Designing a minibinder for the CHD1 ATP-binding domain

A surface that mixes charged, polar and hydrophobic groups poses a chemical problem: a binder has to cover the greasy parts while replacing the hydrogen bonds that the rest make with water. The site considered here is such a surface, formed by helix, strand and loop in the helicase ATP-binding domain of human chromodomain-helicase-DNA-binding protein 1 (CHD1).

Target sequence: AHSWCKGNSCILADEMGLGKTIQTISFLNYLFHEHQLYGPFLLVVPLSTLTSWQREIQTWASQMNAVVYLGDINSRNMIRTHEWTHHQTKRLKFNILLTTYEILLKDKAFLGGLNWAFIGVDEAHRLKNDDSLLYKTLIDFKSNHRLLITGTPLQNSLKELWSLLHFIMPE

The starting design, a minibinder of 68 residues: SEIERQIKGLEGYIMIVDIQIELLKKNRKRIPKKDFKRRLKRYRRLRREAKRFKRELEKELAAVRAAQ

Here is the predicted structure of the unmutated complex.
């Protein structure tokens, strides 16, 4: 696996496909146990890979609570009611929120209201164009750490590199 | 109606929770026993609460329809 880091942000490229999910979850587990950083951690993944992410979270981050944020607006309202915050303390009930690109775009105002300790984006090549709606949405979210996860080698184009660097360091 | 939309949303939520339970059971051997039991207990509680809300709404819907 290959990584590039600047400050608190990294790009993770696993050209051999040998463990991006496990590496990401291991990093979150490290933050959780070694730095007492309990989240919230946002993971934005394709629907097709969501089950794999859930399985590996269960395996490698067994002490963390993960909420799957999916469904129509009524289902999402039930998640917000029952899985979001403790009523007395207003503290979040979860460490990891796992959702898809489509759901993120639908609920960007709500999800953007949190201060994320970490934002991870699977298949990060979808962020290579700074005109994309997903890119524009996620750049506005507050986060301490950002991780871009890609299953393909990063292309050596000036625009692609600039978009990824800007996402990591949105100054 | 609003009641009908809420019932549909609860049905969708229950389906999501049932999928979580199924995935958890399939992954049982890879999860420490204590953590498996904790996650299963949580999902079962969420499912039970959602089913209770659905039953309450179904009673309300029946009452509204009977009054029409």
């Amino acid at each position: 696996a290959h990584s590039w880091c600047k400050g608190n942000s990294c790009i993770l490229a696993d050209e051999m496909g040998l463990g991006k999910t496990i590496q990401t979850i291991s990093f979150l587990n490290y933050l959780f146990h070694e730095h007492q950083l309990y989240g919230p951690f946002l993971l934005v993944v394709p629907l097709s890979t969501l089950t794999s992410w859930q399985r590996e979270i269960q395996t490698w981050a067994s002490q963390m609570n993960a909420v799957v944020y999916l469904g129509d607006i009524n289902s999402r309202n039930m998640i917000r009611t029952h899985e979001w915050t403790h009523h007395q303390t207003k503290r979040l009930k979860f460490n990891i929120l796992l959702t898809t690109y489509e759901i993120l775009l639908k609920d960007k105002a709500f999800l953007g209201g949190l201060n994320w300790a970490f934002i991870g984006v699977d298949e990060a090549h979808r962020l290579k164009n700074d005109d994309s709606l997903l890119y524009k949405t996620l750049i506005d979210f507050k986060s301490n750490h950002r991780l871009l996860i890609t299953g393909t080698p990063l292309q050596n184009s000036l625009k692609e590199l600039w978009s990824l660097l800007h996402f990591i360091m949105p100054e | 109606s609003e009641i009908e939309r809420q019932i549909k949303g609860l049905e969708g939520y229950i389906m999501i929770v049932d999928i979580q339970i199924e995935l958890l059971k399939k992954n049982r051997k890879r999860i420490p026993k204590k953590d498996f039991k904790r996650r299963l207990k949580r999902y079962r509680r969420l499912r039970r609460e959602a089913k209770r809300f659905k039953r309450e709404l179904e009673k309300e819907l029946a009452a509204v329809r009977a009054a029409q």

All structures and outcomes here are computed predictions, and none has been tested by experiment. Each design is made from and compared with the best so far, called the reference. Mutations always refer to the binder.

The first design carries L23I in helix 1 and R39Q in helix 2. The starting binder has no reliable placement on the target, so neither old residue has contacts to report. Swapping in this pair is predicted to give a much stronger binder. I23 rests against target T51, and Q39 hydrogen bonds to the backbone of target S62. A branched hydrophobic group on one helix and a neutral amide on the other may together settle the orientation, though their effects cannot be separated. This design becomes the reference.

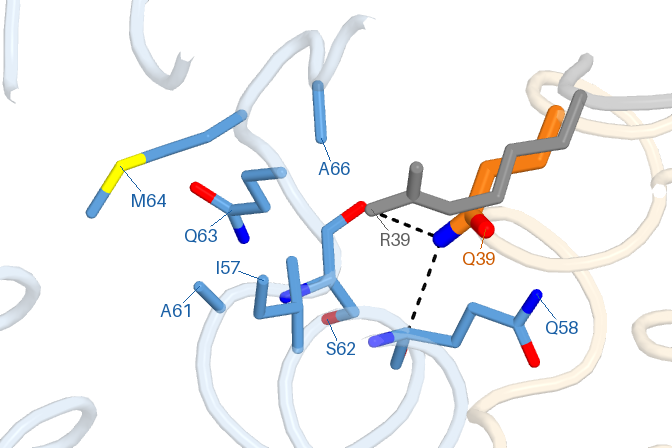
R39Q beside target Q58, S62 and M64, with the old side chain in gray, the new one in orange and target residues in blue. Here and below, any dashes link polar atoms that lie close in one sampled model; a bond that most other predictions lack is treated as absent in the text.

Q20A and I23F change helix 1 residues that lie against target V68 and T51, respectively. The pair likely disfavors complex formation by a wide margin. The binder loses its defined placement, perhaps because alanine leaves a gap over target V68 or because the phenyl ring is too large for the space beside target T51.

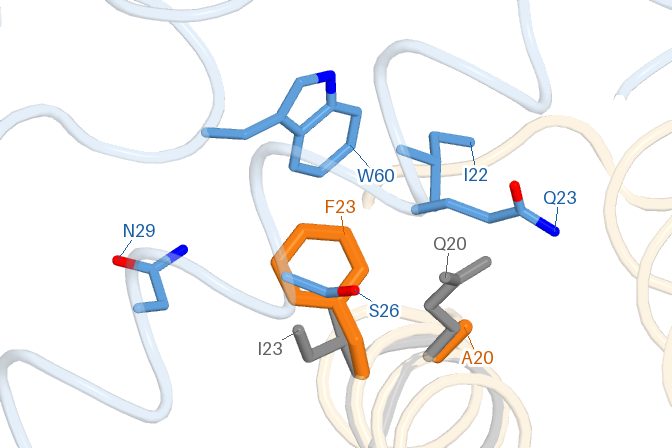
Q20A and I23F near target I22, Q23 and W60, with the old binder overlaid on the new pose.

D35S and R42T shorten two helix 2 side chains. D35 touches and hydrogen bonds to target S62, while R42 does the same with target N65 and forms a salt bridge with target E83. The mutations seem to diminish predicted affinity sharply. No dependable complex emerges. Threonine lacks the reach and charge of arginine, a plausible cause, although losing the aspartate may also matter.

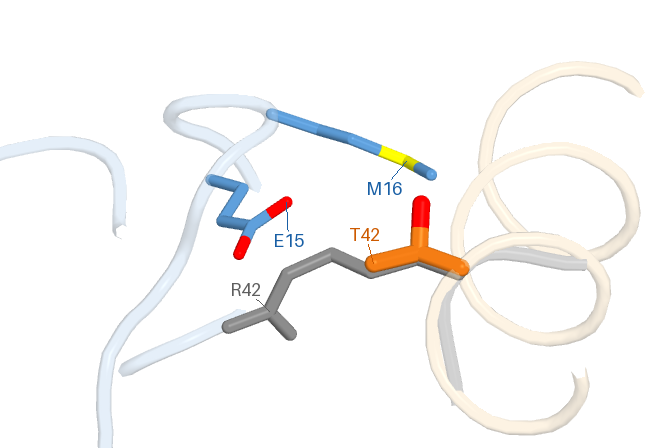
R42T near target E15 and M16, with the old binder overlaid on the new pose.

Y13I and F53S remove two aromatic rings. Y13, in helix 1, lies across target M78, I79, H82 and E83 and hydrogen bonds to the last; F53, in helix 2, only grazes target H82. These swaps are expected to leave a far weaker binder. Its position becomes uncertain. The tyrosine is the likelier loss, since isoleucine offers neither its broad face nor its hydroxyl, but it is not changed alone.

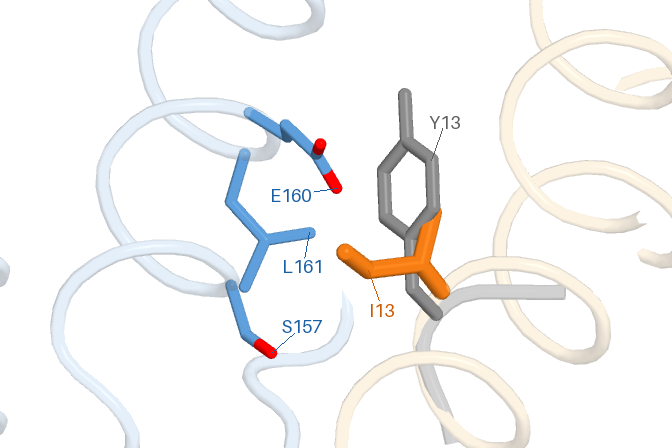
Y13I near target S157, E160 and L161, with the old binder overlaid on the new pose.

R5H alters a helix 1 residue that brushes target N74, and R42S replaces the arginine linking target N65 and E83. Together they likely disfavor complex formation strongly. The binder finds no settled position. Serine, like threonine, cannot make the salt bridge, which may explain the similar result.

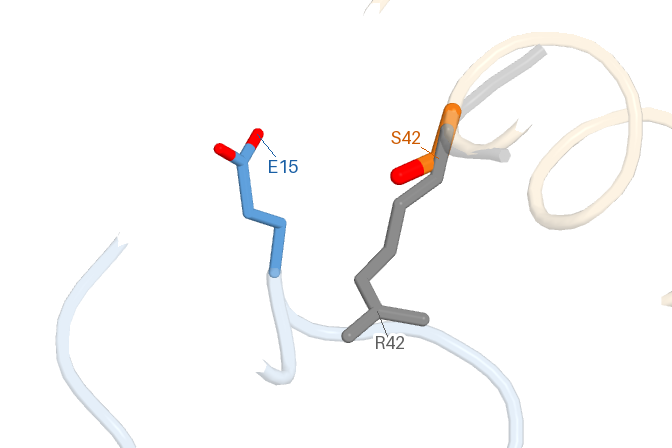
R42S near target E15, with the old binder overlaid on the new pose.

G9M adds a side chain where helix 1 skims target N74, S75 and M78, and D35L replaces a hydrogen bond partner of target S62. Modelled affinity falls steeply. No trustworthy contacts remain. Methionine may crowd a close approach, and the leucine side chain cannot accept a hydrogen bond.

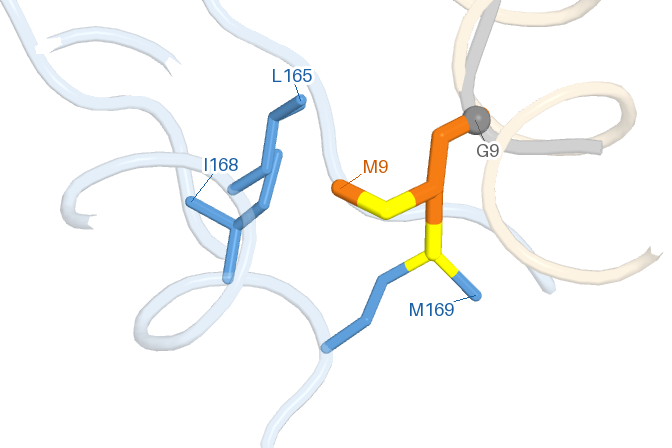
G9M near target L165, I168 and M169, with the old binder overlaid on the new pose.

I23S and D35K change the residues resting on target T51 and S62. Swapping them in is predicted to weaken binding greatly. The arrangement of the complex is again in doubt. Serine gives up hydrophobic surface, and lysine replaces a short acceptor with a long, positive donor; either could be responsible.

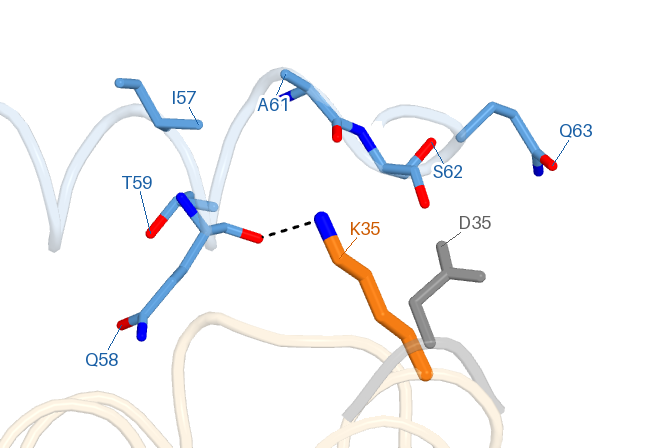
D35K beside target Q58, S62 and Q63.

I31N and P32S lie in the loop between the binder's helices, where I31 leans on target Q58 and P32 grazes target S62. They likely leave complex formation about as favorable as before, and are not kept. N31 lightly touches target Q58, T59 and S62, and S32 has no lasting contact. Binder N27 loses its hydrogen bonds to target R55, Q58 and T59, while binder Q6 gains packing with target M78, and binder I16 with target V68 and L70. The gains may offset the losses.

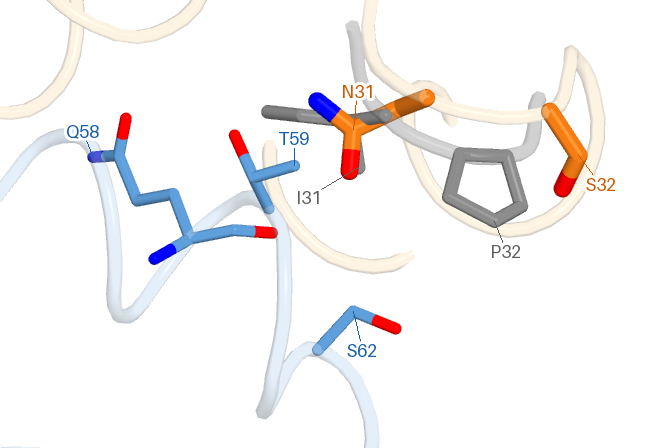
I31N and P32S beside target Q58, T59 and S62.

L24F enlarges a helix 1 residue that meets target Q58. R38L replaces a helix 2 arginine that hydrogen bonds to the backbone of target S62 and lies along target Q63. The pair seems to diminish computed affinity greatly. F24 still meets target Q58, but L38 makes no stable contact. Binder Q39 trades its bond to target S62 for bonds to target M64 and N65, and binder I23 and L46 lose target T51 and H82, respectively. This suggests a shift along the interface, which either mutation could cause.

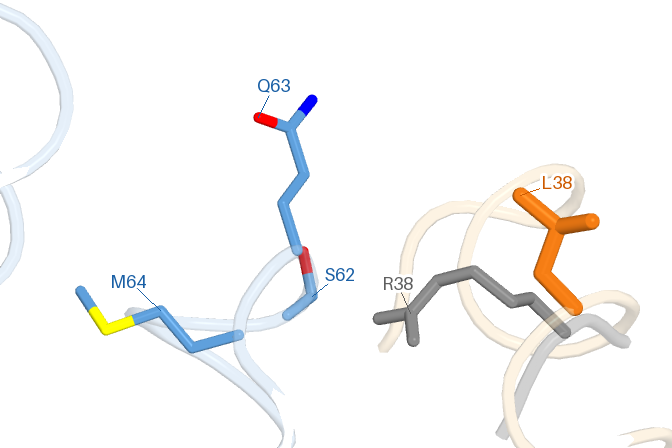
R38L beside target S62, Q63 and M64.

M15L in helix 1 and A62K in helix 2 affect residues with no persistent target contact. The result is expected to be about an equally good binder, and the reference stands. Neither new side chain engages the target, which probably explains the tolerance. Other contacts shift: binder I16 reaches target L70, for example, while binder R42 loses its packing against target N65.

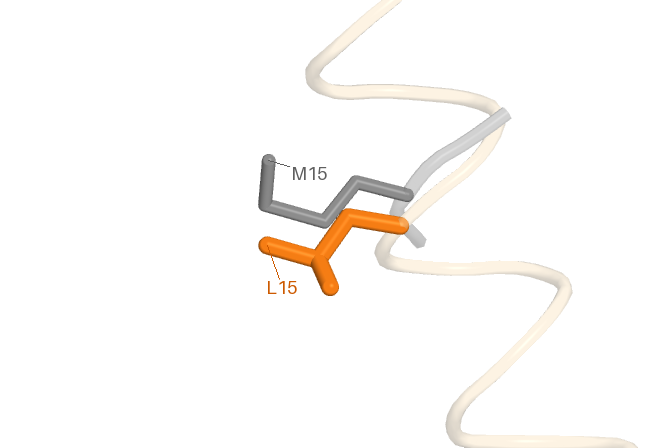
M15L, with no target residue close enough to be drawn.

R30E reverses the charge of a loop residue that pairs with target E56 and rests on target T59, and D35H replaces the aspartate at target S62. The combination likely disfavors complex formation heavily. E30 loses the salt bridge and only brushes target T59, whereas H35 keeps the hydrogen bond and also touches target Q63. Helix 1 gains some packing, but binder N27 loses its bond to target Q58 and binder R38 releases target S62 and Q63. Repulsion from target E56 is a reasonable suspect, though histidine may also disturb its neighbors.

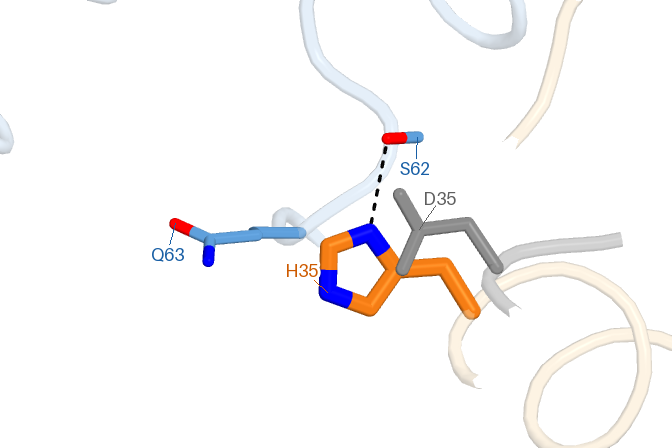
D35H beside target S62 and Q63.

I31Q changes the loop contact with target Q58, and R42L removes the arginine serving target N65 and E83. Predicted affinity drops markedly. The binder cannot be placed with any certainty. Since a polar residue at position 31 is tolerated in the I31N design, suspicion falls mainly on the lost arginine.

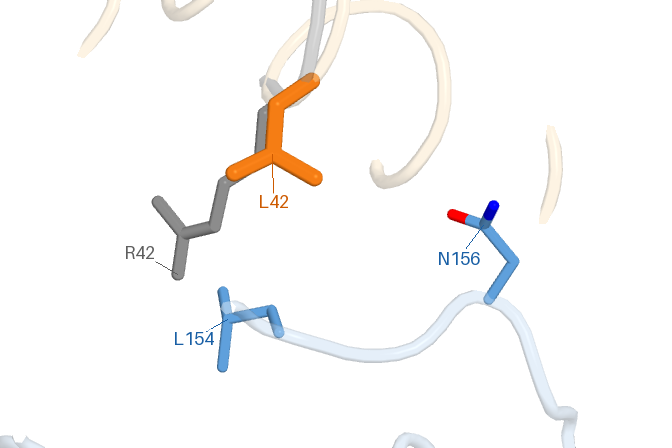
R42L near target L154 and N156, with the old binder overlaid on the new pose.

N27Y replaces the helix 1 amide that hydrogen bonds to target Q58, T59 and the backbone of R55, and D35L again alters the partner of target S62. These swaps are predicted to leave a much weaker binder. There is no well-defined interface. Tyrosine may be too bulky here, but D35L also appears in an earlier unfavorable design and could account for the result.

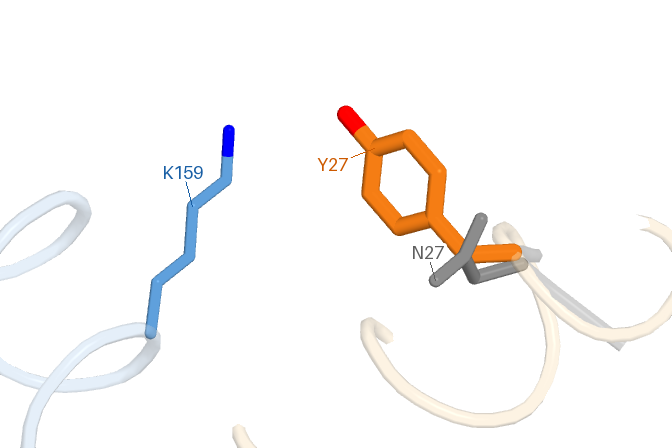
N27Y near target K159, with the old binder overlaid on the new pose.

R5L and Q20Y change helix 1 where it grazes target N74 and sits against target V68. They likely make complex formation far less favorable. No convincing placement results, so contacts cannot show why. A rigid ring may fit poorly against the target strand, and an effect of R5L is not excluded.

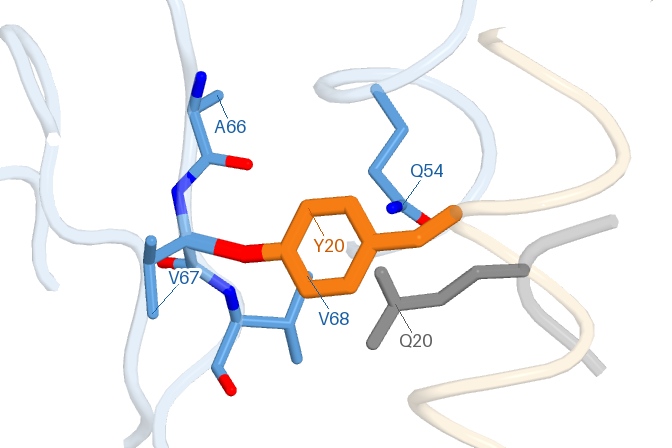
Q20Y beside target Q54, A66, V67 and V68.

N27H replaces the amide bonded to target R55, Q58 and T59, and L46Y replaces a helix 2 leucine lying against target H82 and E83. The pair seems to diminish modelled affinity severely. The binder's position is unresolved. Both mutations put rings where smaller side chains already touch the target, so crowding is plausible.

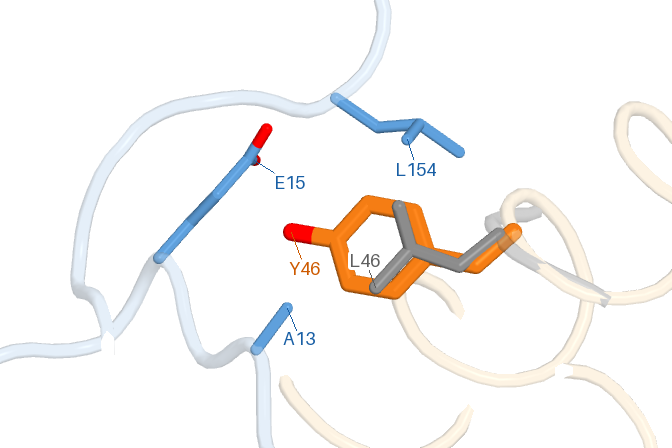
L46Y near target A13, E15 and L154, with the old binder overlaid on the new pose.

Q6M and Q20R replace two helix 1 glutamines: Q6 has no regular target contact, and Q20 rests on target V68. Swapping them in is predicted to give a stronger binder. R20 hydrogen bonds to the backbone of target V68 and forms a salt bridge with target E83, while M6 just reaches target M78. Binder I23 gains target Q54, binder L46 loses target H82, and binder R30 comes near the like charge of target R55. Arginine offers a flexible, positive donor that glutamine, alanine and tyrosine do not, which may explain the gain, though M6 could contribute. Both mutations enter the new reference.

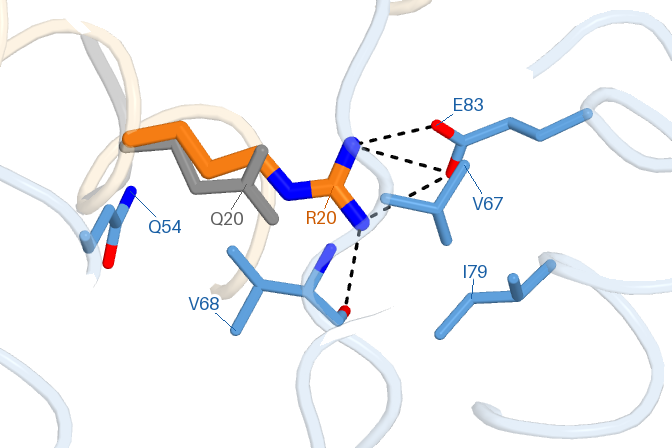
Q20R beside target V68, I79 and E83.

F53H and R65K are both in helix 2, where F53 grazes target H82 and binder R65 has no sustained contact. The pair likely favors complex formation by a large margin. H53 both packs against target H82 and hydrogen bonds to it, while K65 remains unengaged. Binder M6 settles onto target M78, binder R38 gains a bond to the backbone of target Q63, and binder I23 loses target Q54. A smaller, polar ring plausibly suits the target histidine better than phenylalanine does, although its effect is not separated from that of R65K. Both mutations are kept.

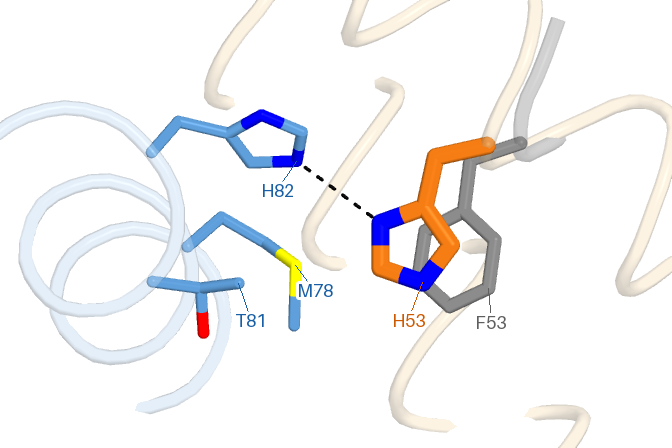
F53H beside target M78, T81 and H82.

This design is the best overall, combining Q6M, Q20R, L23I, R39Q, F53H and R65K. It has a confidently modelled interface and is predicted to bind far better than the start.

Final sequence: SEIERMIKGLEGYIMIVDIRIEILKKNRKRIPKKDFKRQLKRYRRLRREAKRHKRELEKELAAVKAAQ

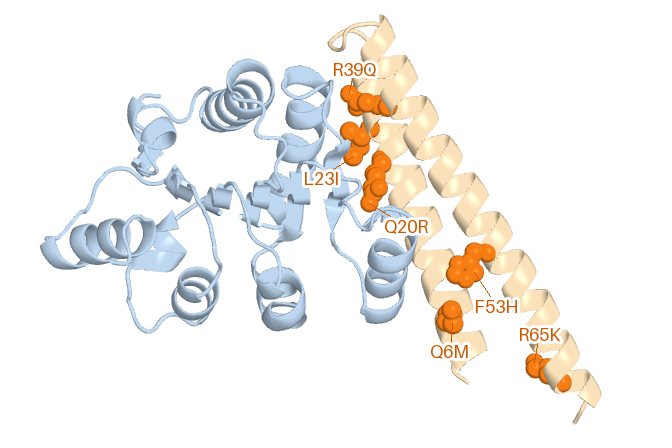
The final complex, with the target in pale blue, the binder in pale orange and side chains that differ from the start as orange spheres.

The predictions favor a binder that combines hydrophobic packing with well-placed polar groups. Binder M6, L10 and Y13 cover target M78, while aliphatic I16, I23 and L46 meet target L70, T51 and E83. Target E83 also takes a hydrogen bond from binder Y13 and salt bridges from binder R20 and R42, whose long side chains reach the target backbone at V68 and A66. A ring that can hydrogen bond, histidine at binder position 53, appears to suit target H82.

Along target residues 55 to 65, the favored chemistry is mostly polar: a compact amide at binder position 27, a positive charge at 30 opposite target E56, aspartate at 35 against target S62, and arginine and glutamine at 38 and 39 to bond with the target backbone. Binder positions 15, 31, 32 and 62 tolerate the mutations tried.

The predictions disfavor designs that remove the binder's Y13, D35, R38 or R42, make position 30 acidic, shrink position 20 or 23, or put rings at 20, 23, 24, 27 or 46. Because the mutations come in pairs, each preference is an inference, best supported for D35 and R42, where several different replacements all accompany a large loss of predicted affinity.